User: The target is a RidA family protein from Paracoccaceae: MGPAPLSPAVVIEDFVYLSGQVGIDPATGKIVEGGIEEQTRQTMENIKALLAAEGLTPDHVVKSLCFITDVANFTAMNGVYKTYFADPKPARSTVGIVLADPTLLVEIEVIAHRRAA
The starting binder is an antibody Fv: VH: EVQLQESGPSLVKPSQTLSLTCSVTGDPVRVDMLSWIRKFPGNKLEYMGYIGPKGETSYHPSLKSRISITRDTSKNQHYLQLSSVTTEDTATYYCANMALRYWGEGTLVTVSA VL: DIVLTQSPATLSVTPGDSVSLSCRASQSVMYFLHWYQQKSHESPRLLIKYYSEPMSGIPSRFSGSGSGTDFTLSINSVETEDFGMYFCQQSSNGLITFGGGTKLEIK

The predicted pose of the binder on its target:
């Protein structure tokens, strides 16, 4: 498989724009088993790994977009999501949507700033 | 235009503490999170650990009983201490930003009786 | 730990040759595989991140490919300034690891 038509991260001055992440276990390449909490945890770990590759931590995140496939999962997603951020938390939008793979329950995209922490 | 420079003694005796300083010039906000990496004879690289923006540290498991990474943001300096060294700690030591994009020049430290 | 195995250990070539350097991971690292060059008496230089994305200013003769566990750094028409060590590095979990390196040397 050739490269996807996207960059994992794009850096413009102090801003770092990350591609959306999903609950794929990097070791297996498969969506993790379980429900929204397991997928959210893996999604956030993948975001951390991508931030680290850009020299950043969750403390540098200034904005997140959370996409969930069932709005009934909002509270459960939040329960995991909130453990990754200290105050001040990033600005955020959360929306219900349809994702291309029906086994995906969540996708999260973040924007970071090198001076935010 | 970030520049990193390691300094410290080039010879340390076994059982002593290896102490190195990394001085940062250019944009210190971008490098207030630094990593230390070492290269052994034979060209094996080992990531030693980092210090994060709130002072949190993460260390290689094999080193965590002996390593301390600290910093002084007012001096734009970061410090590595590795206690109880043996000859197996002989290596070239580098500091680098957390993304491993900007690296210092490296300093060879020899541990020898 | 994720072990990165680089091969060959040494590659002897003449300027103008095209070469491929291999890095194999003990488990999938997805796209979190990066390539470094280290010339004699210099610090490591990040060449390619996310296995296939060249850093700004890297000559177009360098390219990366692969997926998951098997990655390749290609140098099309080696130039004299390219001789040195090449390392892969992964960042897919909390512990960063490097490959053992490939030495690219003049024949």
């Amino acid at each position: 498989m050739g490269p996807a038509p996207l960059s994992p991260a794009v850096v413009i001055e102090d801003f770092v724009y990350l591609s959306g992440q999903v609950g794929i276990d990097p070791a297996t390449g498969k969506i993790v088993e379980g429900g929204i909490e397991e997928q959210t945890r893996q999604t956030m770990e993948n975001i951390k790994a991508l931030l680290a590759a850009e020299g950043l931590t969750p403390d540098h995140v200034v904005k997140s977009l959370c996409f969930i496939t069932d709005v009934a999962n909002f509270t459960a997603m939040n329960g995991v999501y909130k453990t990754y951020f200290a105050d001040p938390k990033p600005a955020r939008s959360t929306v219900g949507i349809v994702l291309a793979d029906p086994t995906l329950l969540v996708e999260i995209e973040v924007i970071a700033h090198r001076r935010a922490a | 235009e970030v520049q990193l420079q390691e300094s410290g003694p080039s010879l340390v005796k076994p059982s002593q503490t290896l102490s190195l300083t990394c001085s940062v010039t250019g944009d210190p906000v971008r490098v207030d999170m630094l990593s230390w990496i070492r290269k052994f004879p034979g060209n094996k690289l080992e990531y030693m650990g980092y210090i994060g923006p709130k002072g949190e540290t993460s260390y290689h498991p094999s080193l965590k009983s002996r390593i301390s990474i600290t910093r002084d943001t007012s001096k734009n300096q970061h410090y590595l201490q590795l206690s109880s060294v043996t000859t197996e700690d002989t290596a070239t030591y580098y500091c680098a930003n957390m993304a491993l994009r900007y690296w210092g020049e490296g300093t060879l430290v020899t541990v020898s009786a | 730990d994720i072990v990165l195995t680089q091969s060959p250990a040494t590659l002897s070539v003449t300027p103008g040759d095209s070469v491929s350097l291999s890095c194999r991971a003990s488990q999938s690292v997805m796209y979190f595989l990066h390539w470094y060059q280290q010339k004699s008496h210099e610090s490591p230089r990040l060449l390619i991140k996310y296995y296939s994305e060249p850093m700004s200013g890297i000559p177009s003769r360098f390219s990366g490919s692969g997926s998951g566990t098997d990655f390749t750094l290609s140098i099309n028409s080696v130039e004299t300034e390219d001789f040195g060590m090449y390392f892969c590095q992964q960042s897919s979990n909390g512990l960063i690891t490097f490959g053992g390196g490939t030495k690219l040397e003049i024949k």
Where does it sit, numbering sequentially along each chain?

Expert: The light chain covers the target's helical stretch from Ala49 to Glu54 and loops around Pro8 and Pro26. The heavy chain meets the target from Ala52 to Asp59 and at its tail, around Arg114 and Arg115. All structures and binding changes here are computed, with none confirmed by measurement.

User: Would a design with heavy-chain K54I/A99Q and light-chain F32V outcompete the starting one?

Expert: No, it is predicted to lose badly. Originally, heavy-chain Lys54 forms a salt bridge with target Asp59, heavy-chain Ala99 rests against target Glu54, and light-chain Phe32 covers target Ala49 and Leu50. The variant has no reliable pose, so lost charge, crowding and reduced hydrophobic contact are only possible causes.

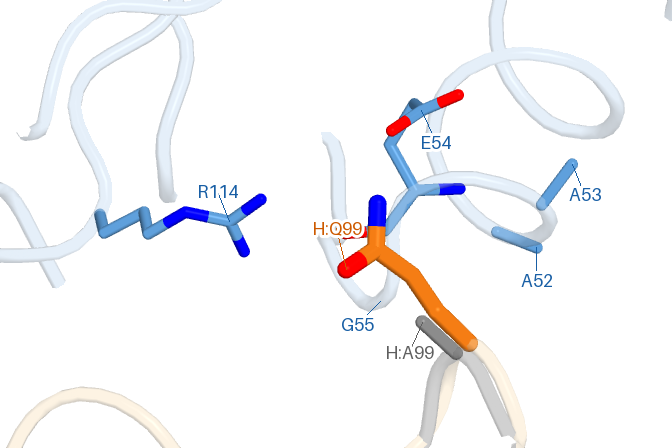
Heavy-chain A99Q is overlaid on the earlier pose near target Ala52 to Gly55, with the old side chain gray, the new one orange and target residues blue. Only one of the repeated predictions is pictured each time, with dashes for its possible hydrogen bonds; only those that persist from model to model count as bonds in the text.

User: Does the antibody bind better with heavy-chain D27N/P53L and light-chain Q27D?

Expert: No, predicted binding is much worse. Heavy-chain Asp27 pairs with target Arg115, heavy-chain Pro53 lies against target Ala117, and light-chain Gln27 grazes target Ala27. Neutral asparagine cannot keep the salt bridge, which may matter, but the new contacts are uncertain.

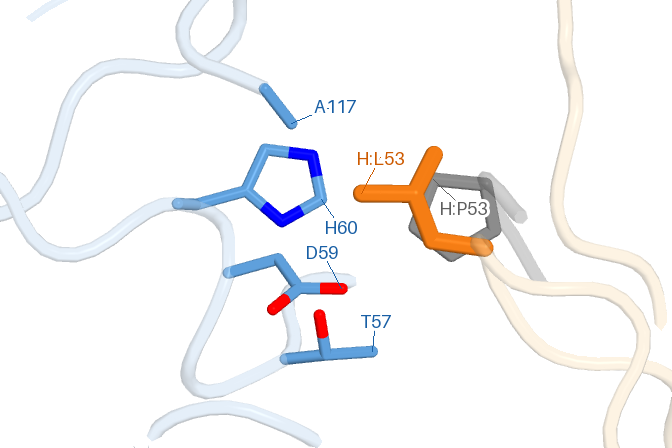
Heavy-chain P53L is shown with target Thr57, Asp59, His60 and Ala117.

User: Is the interaction likely to be reinforced by heavy-chain A99P and light-chain S52G/E53D?

Expert: No, it is expected to be severely undermined. Heavy-chain Ala99 contacts target Glu54, while light-chain Ser52 brushes target Pro3 and light-chain Glu53 hydrogen-bonds to target Ser7. Proline and glycine could alter the loops, and the shorter aspartate might not reach, though no dependable pose supports either explanation.

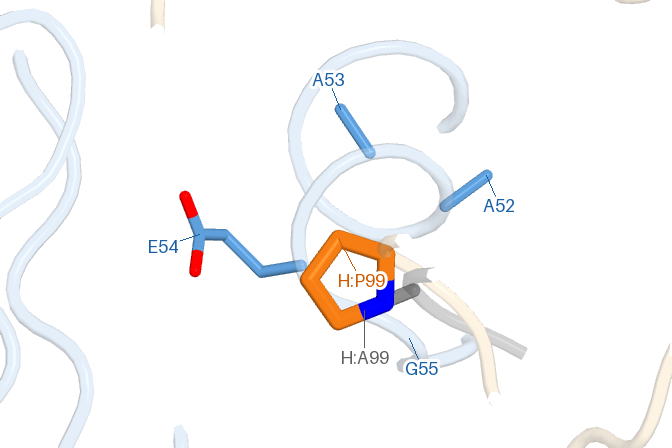
Heavy-chain A99P appears beside target Ala52 to Gly55.

User: How does binding shift, if at all, with heavy-chain P53D/K54L and light-chain F32L?

Expert: It shifts sharply downward in the prediction. The heavy-chain mutations remove the lysine that pairs with target Asp59 and add a potentially repelling acid. Light-chain Leu32 offers the target helix less surface than phenylalanine. The variant cannot be placed reliably, and these effects cannot be separated.

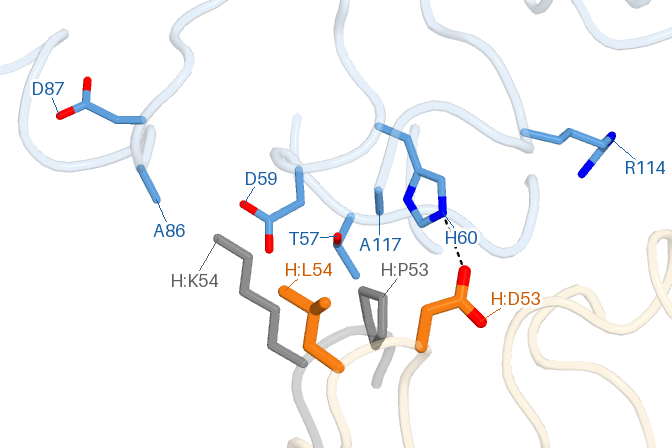
Heavy-chain P53D/K54L is drawn with target residues including Thr57, Asp59, His60 and Ala117.

User: Would light-chain F32Y alone outcompete the working design, which is still the starting one?

Expert: No, it is predicted to lose by a wide margin. Tyrosine adds just a hydroxyl to the ring lying on target Ala49 and Leu50. Its placement is unresolved, but this nonpolar patch plausibly lacks the room or the hydrogen-bond partner that a buried hydroxyl needs.

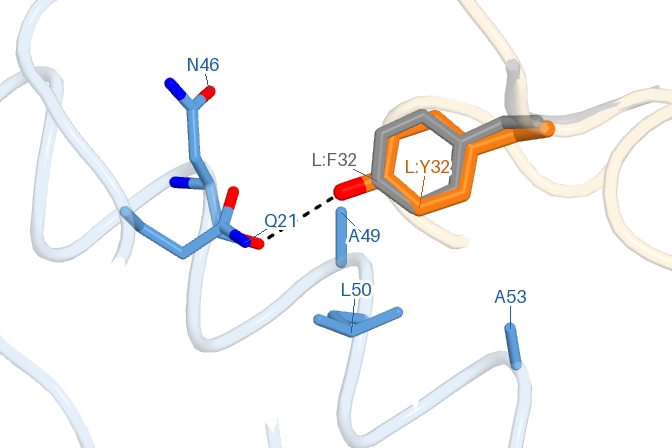
Light-chain F32Y is shown among target Gln21, Asn46, Ala49, Leu50 and Ala53.

User: Does the antibody bind better with heavy-chain D27Y?

Expert: No, computed binding is far worse. Tyrosine gives up the charge that pairs with target Arg115, and no convincing pose emerges. This single mutation suggests that the salt bridge outweighs any repulsion between heavy-chain Asp27 and nearby target Asp14.

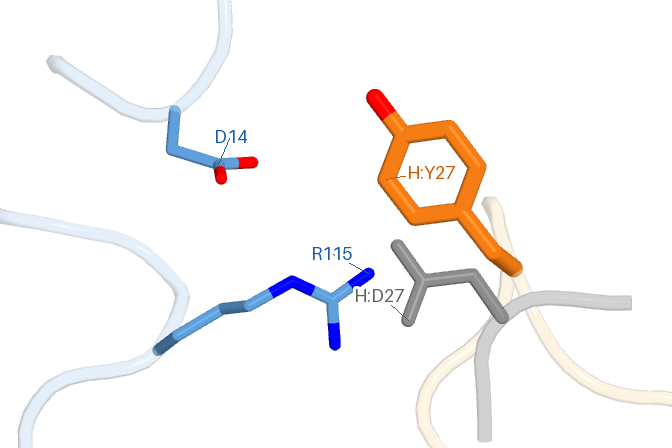
Heavy-chain D27Y appears with target Asp14 and Arg115.

User: Are heavy-chain D27F/E56G and light-chain S92A likely to reinforce the interaction?

Expert: No, they are predicted to weaken it greatly. Removing heavy-chain Glu56 could ease repulsion from target Asp59, and light-chain Ser92 only skims target Pro26 and Ala49. However, the charge facing target Arg115 is gone again. That fits the other losses involving heavy-chain Asp27, although the new geometry is unknown.

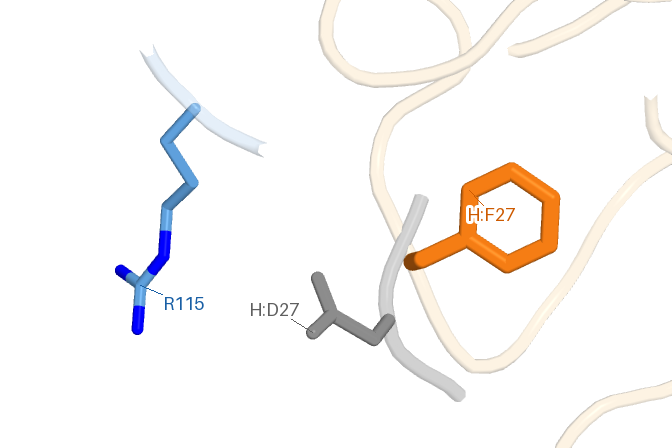
Heavy-chain D27F is drawn beside target Arg115.

User: How does binding shift, if at all, with heavy-chain M33L?

Expert: It shifts upward in the prediction, and this becomes the working design. Methionine contacts target Leu56 and Thr57, whereas leucine here contacts Thr57. Heavy-chain Val29 gains contact with target Arg114, heavy-chain Pro53 leaves target Ala117, and heavy-chain Glu56 is no longer close to target Asp59. The less flexible leucine may seat the heavy chain with less charge repulsion.

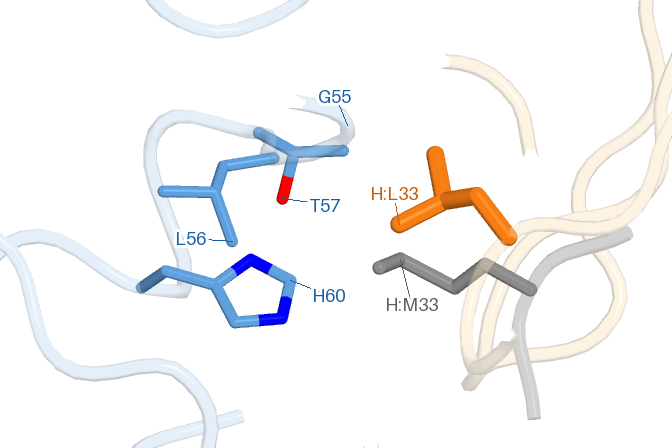
Heavy-chain M33L is shown with target Gly55, Leu56, Thr57 and His60.

User: Would adding heavy-chain P53T and light-chain Y31S/F32Y let it outcompete that working design?

Expert: No, it is expected to fall far behind. Heavy-chain Pro53 now has no stable contact, but light-chain Tyr31 lies on target Pro8 and hydrogen-bonds to target Gln21, a span serine is unlikely to cover. The pose is unresolved, and light-chain F32Y, already unfavorable alone, could be enough to explain the loss.

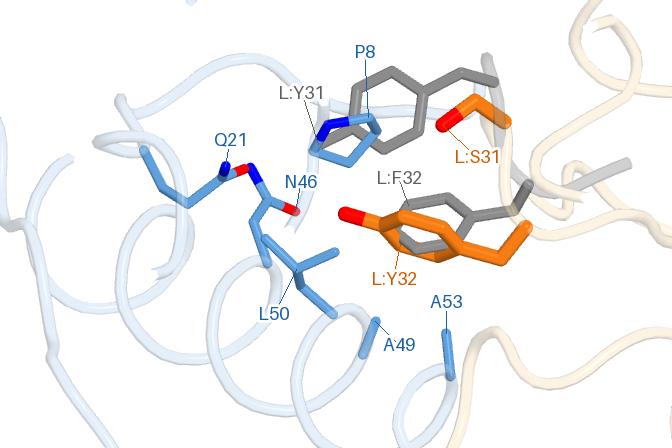
Light-chain Y31S/F32Y appears with target residues including Pro8, Gln21, Ala49 and Leu50.

User: Does the antibody bind better with heavy-chain M98W/A99M and light-chain K49W?

Expert: No, modelled binding is much worse. Heavy-chain Met98 fits against target Ala52 and Gly55, while target Glu54 touches heavy-chain Ala99 and forms a salt bridge with light-chain Lys49. Added bulk and lost charge could both hurt, but there is no trustworthy pose to check.

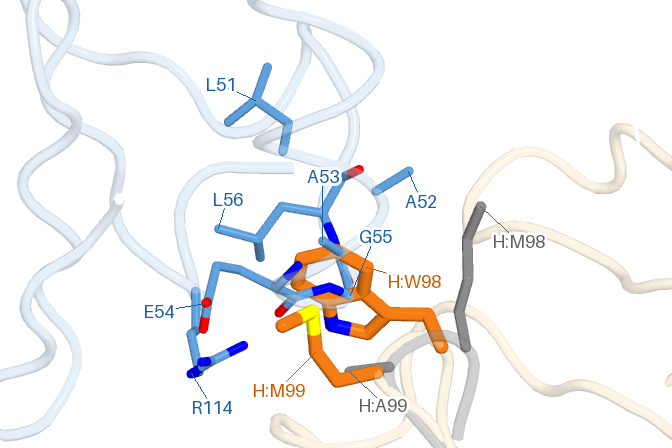
Heavy-chain M98W/A99M is overlaid on the earlier pose near target Leu51 to Leu56 and Arg114.

User: Is the interaction likely to be reinforced by heavy-chain V29A/R30L/A99G?

Expert: Yes, it is predicted to be reinforced, and all three mutations join M33L in the working design. Heavy-chain Ala29 keeps valine's contact with target Arg115 but not with Arg114. Heavy-chain Arg30 had come to pair with target Asp14 while sitting near the like-charged target Arg114; leucine gives up that bridge and rests against Arg114. Heavy-chain Gly99 trades contact with target Glu54 for glancing contact with its neighbors, and light-chain Tyr50 regains a starting contact with target Ala9. Less repulsion or crowding may help, but no mutation can be credited individually.

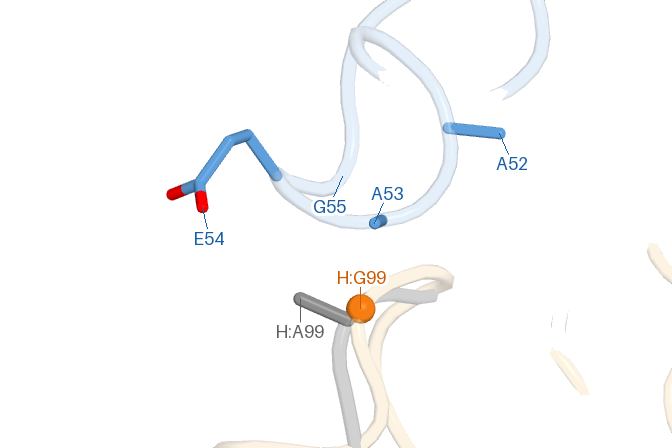
Heavy-chain A99G is drawn with target Ala52 to Gly55.

User: How does binding shift, if at all, with heavy-chain G52T?

Expert: Predicted binding stays about level, so the mutation is not kept. Neither glycine nor threonine contacts the target consistently here, suggesting room for a small side chain but little for it to grip.

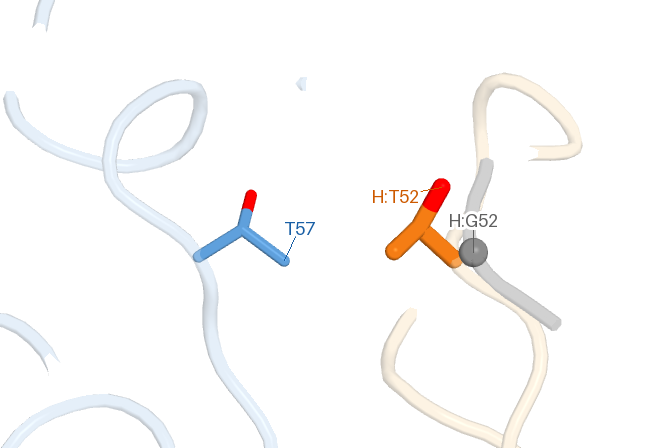
Heavy-chain G52T is shown with target Thr57.

User: Would heavy-chain V31G/P53D/M98G outcompete the working design?

Expert: No, it is predicted to lose heavily. Heavy-chain Val31 has no persistent contact and heavy-chain Pro53 just grazes target Ala117, but M98G removes the side chain covering target Ala52 and Gly55. The glycines might also loosen the loops. With no reliable placement, the cause stays open.

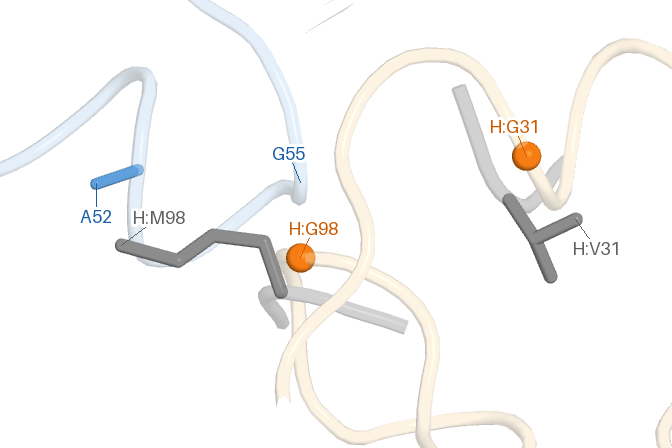
Heavy-chain V31G/M98G appears with target Ala52 and Gly55.

User: Does the antibody bind better with light-chain S92V?

Expert: No, computed binding is about the same, so serine stays. It brushes target Pro26 and Ala49, whereas valine sits more fully against Pro26. That added nonpolar contact apparently brings little net benefit.

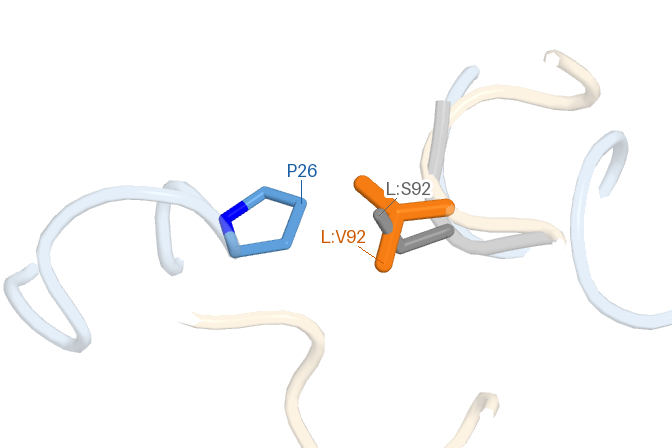
Light-chain S92V is drawn beside target Pro26.

User: Is heavy-chain G99P likely to reinforce the interaction?

Expert: No, it is predicted to undermine it severely. Glycine lightly touches target Ala52, Ala53 and Gly55; proline still skims the latter two, but the antibody adopts a different pose. Such faint contacts hardly explain the loss, so proline's constrained backbone may be reshaping the loop.

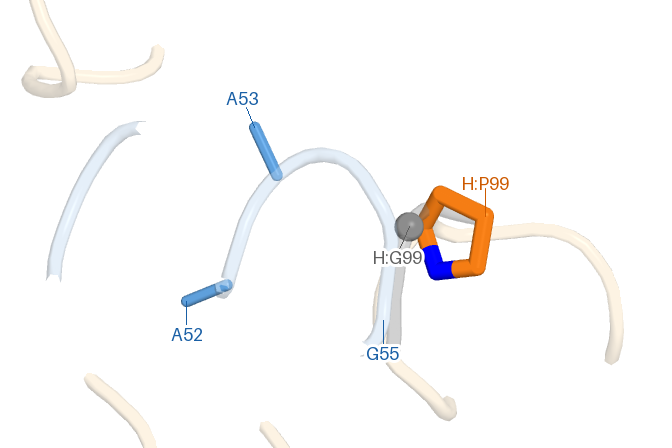
Heavy-chain G99P is shown with target Ala52, Ala53 and Gly55.

User: Which design comes out best overall?

Expert: The one with heavy-chain V29A/R30L/M33L/A99G and an unchanged light chain: VH: EVQLQESGPSLVKPSQTLSLTCSVTGDPALVDLLSWIRKFPGNKLEYMGYIGPKGETSYHPSLKSRISITRDTSKNQHYLQLSSVTTEDTATYYCANMGLRYWGEGTLVTVSA VL: DIVLTQSPATLSVTPGDSVSLSCRASQSVMYFLHWYQQKSHESPRLLIKYYSEPMSGIPSRFSGSGSGTDFTLSINSVETEDFGMYFCQQSSNGLITFGGGTKLEIK
It is predicted to bind far better than the start, with moderate confidence in the modelled interface.

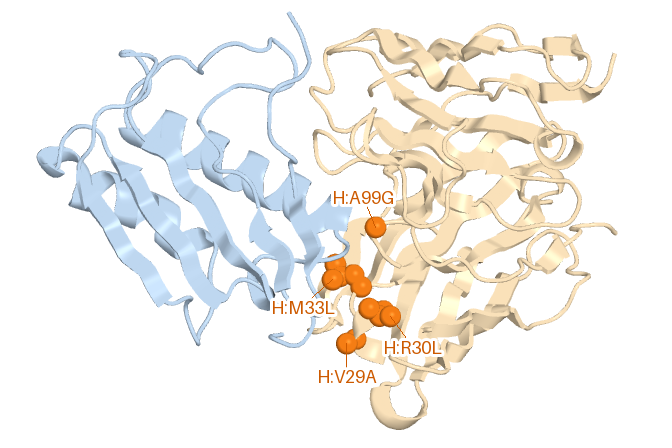
The whole final complex shows the target in pale blue, the binder in pale orange and side chains that differ from the start as orange spheres.

User: What does this target want from a binder?

Expert: The predictions favor aromatic light-chain residues on the target's helix and Pro8 loop: Phe32 on target Ala49, Leu50 and Ala53, Tyr31 reaching target Gln21, and Tyr50 hydrogen-bonding to target Glu54. Around them, heavy-chain Asp27 pairs with target Arg115, heavy-chain Lys54 with target Asp59, and light-chain Lys49 with target Glu54. Heavy-chain Met98 covers target Ala52 and Gly55, and heavy-chain Asp32 hydrogen-bonds to target His60. Among these, only light-chain Phe32 and heavy-chain Asp27 are backed by single mutations.

The predictions also favor heavy-chain Leu33, which touches target Leu56 and Thr57 in the final model, and the combination of small heavy-chain residues at 29 and 99 with a nonpolar one at 30. They argue against a hydroxyl on light-chain Phe32, losing the charge of heavy-chain Asp27, and proline at heavy-chain position 99.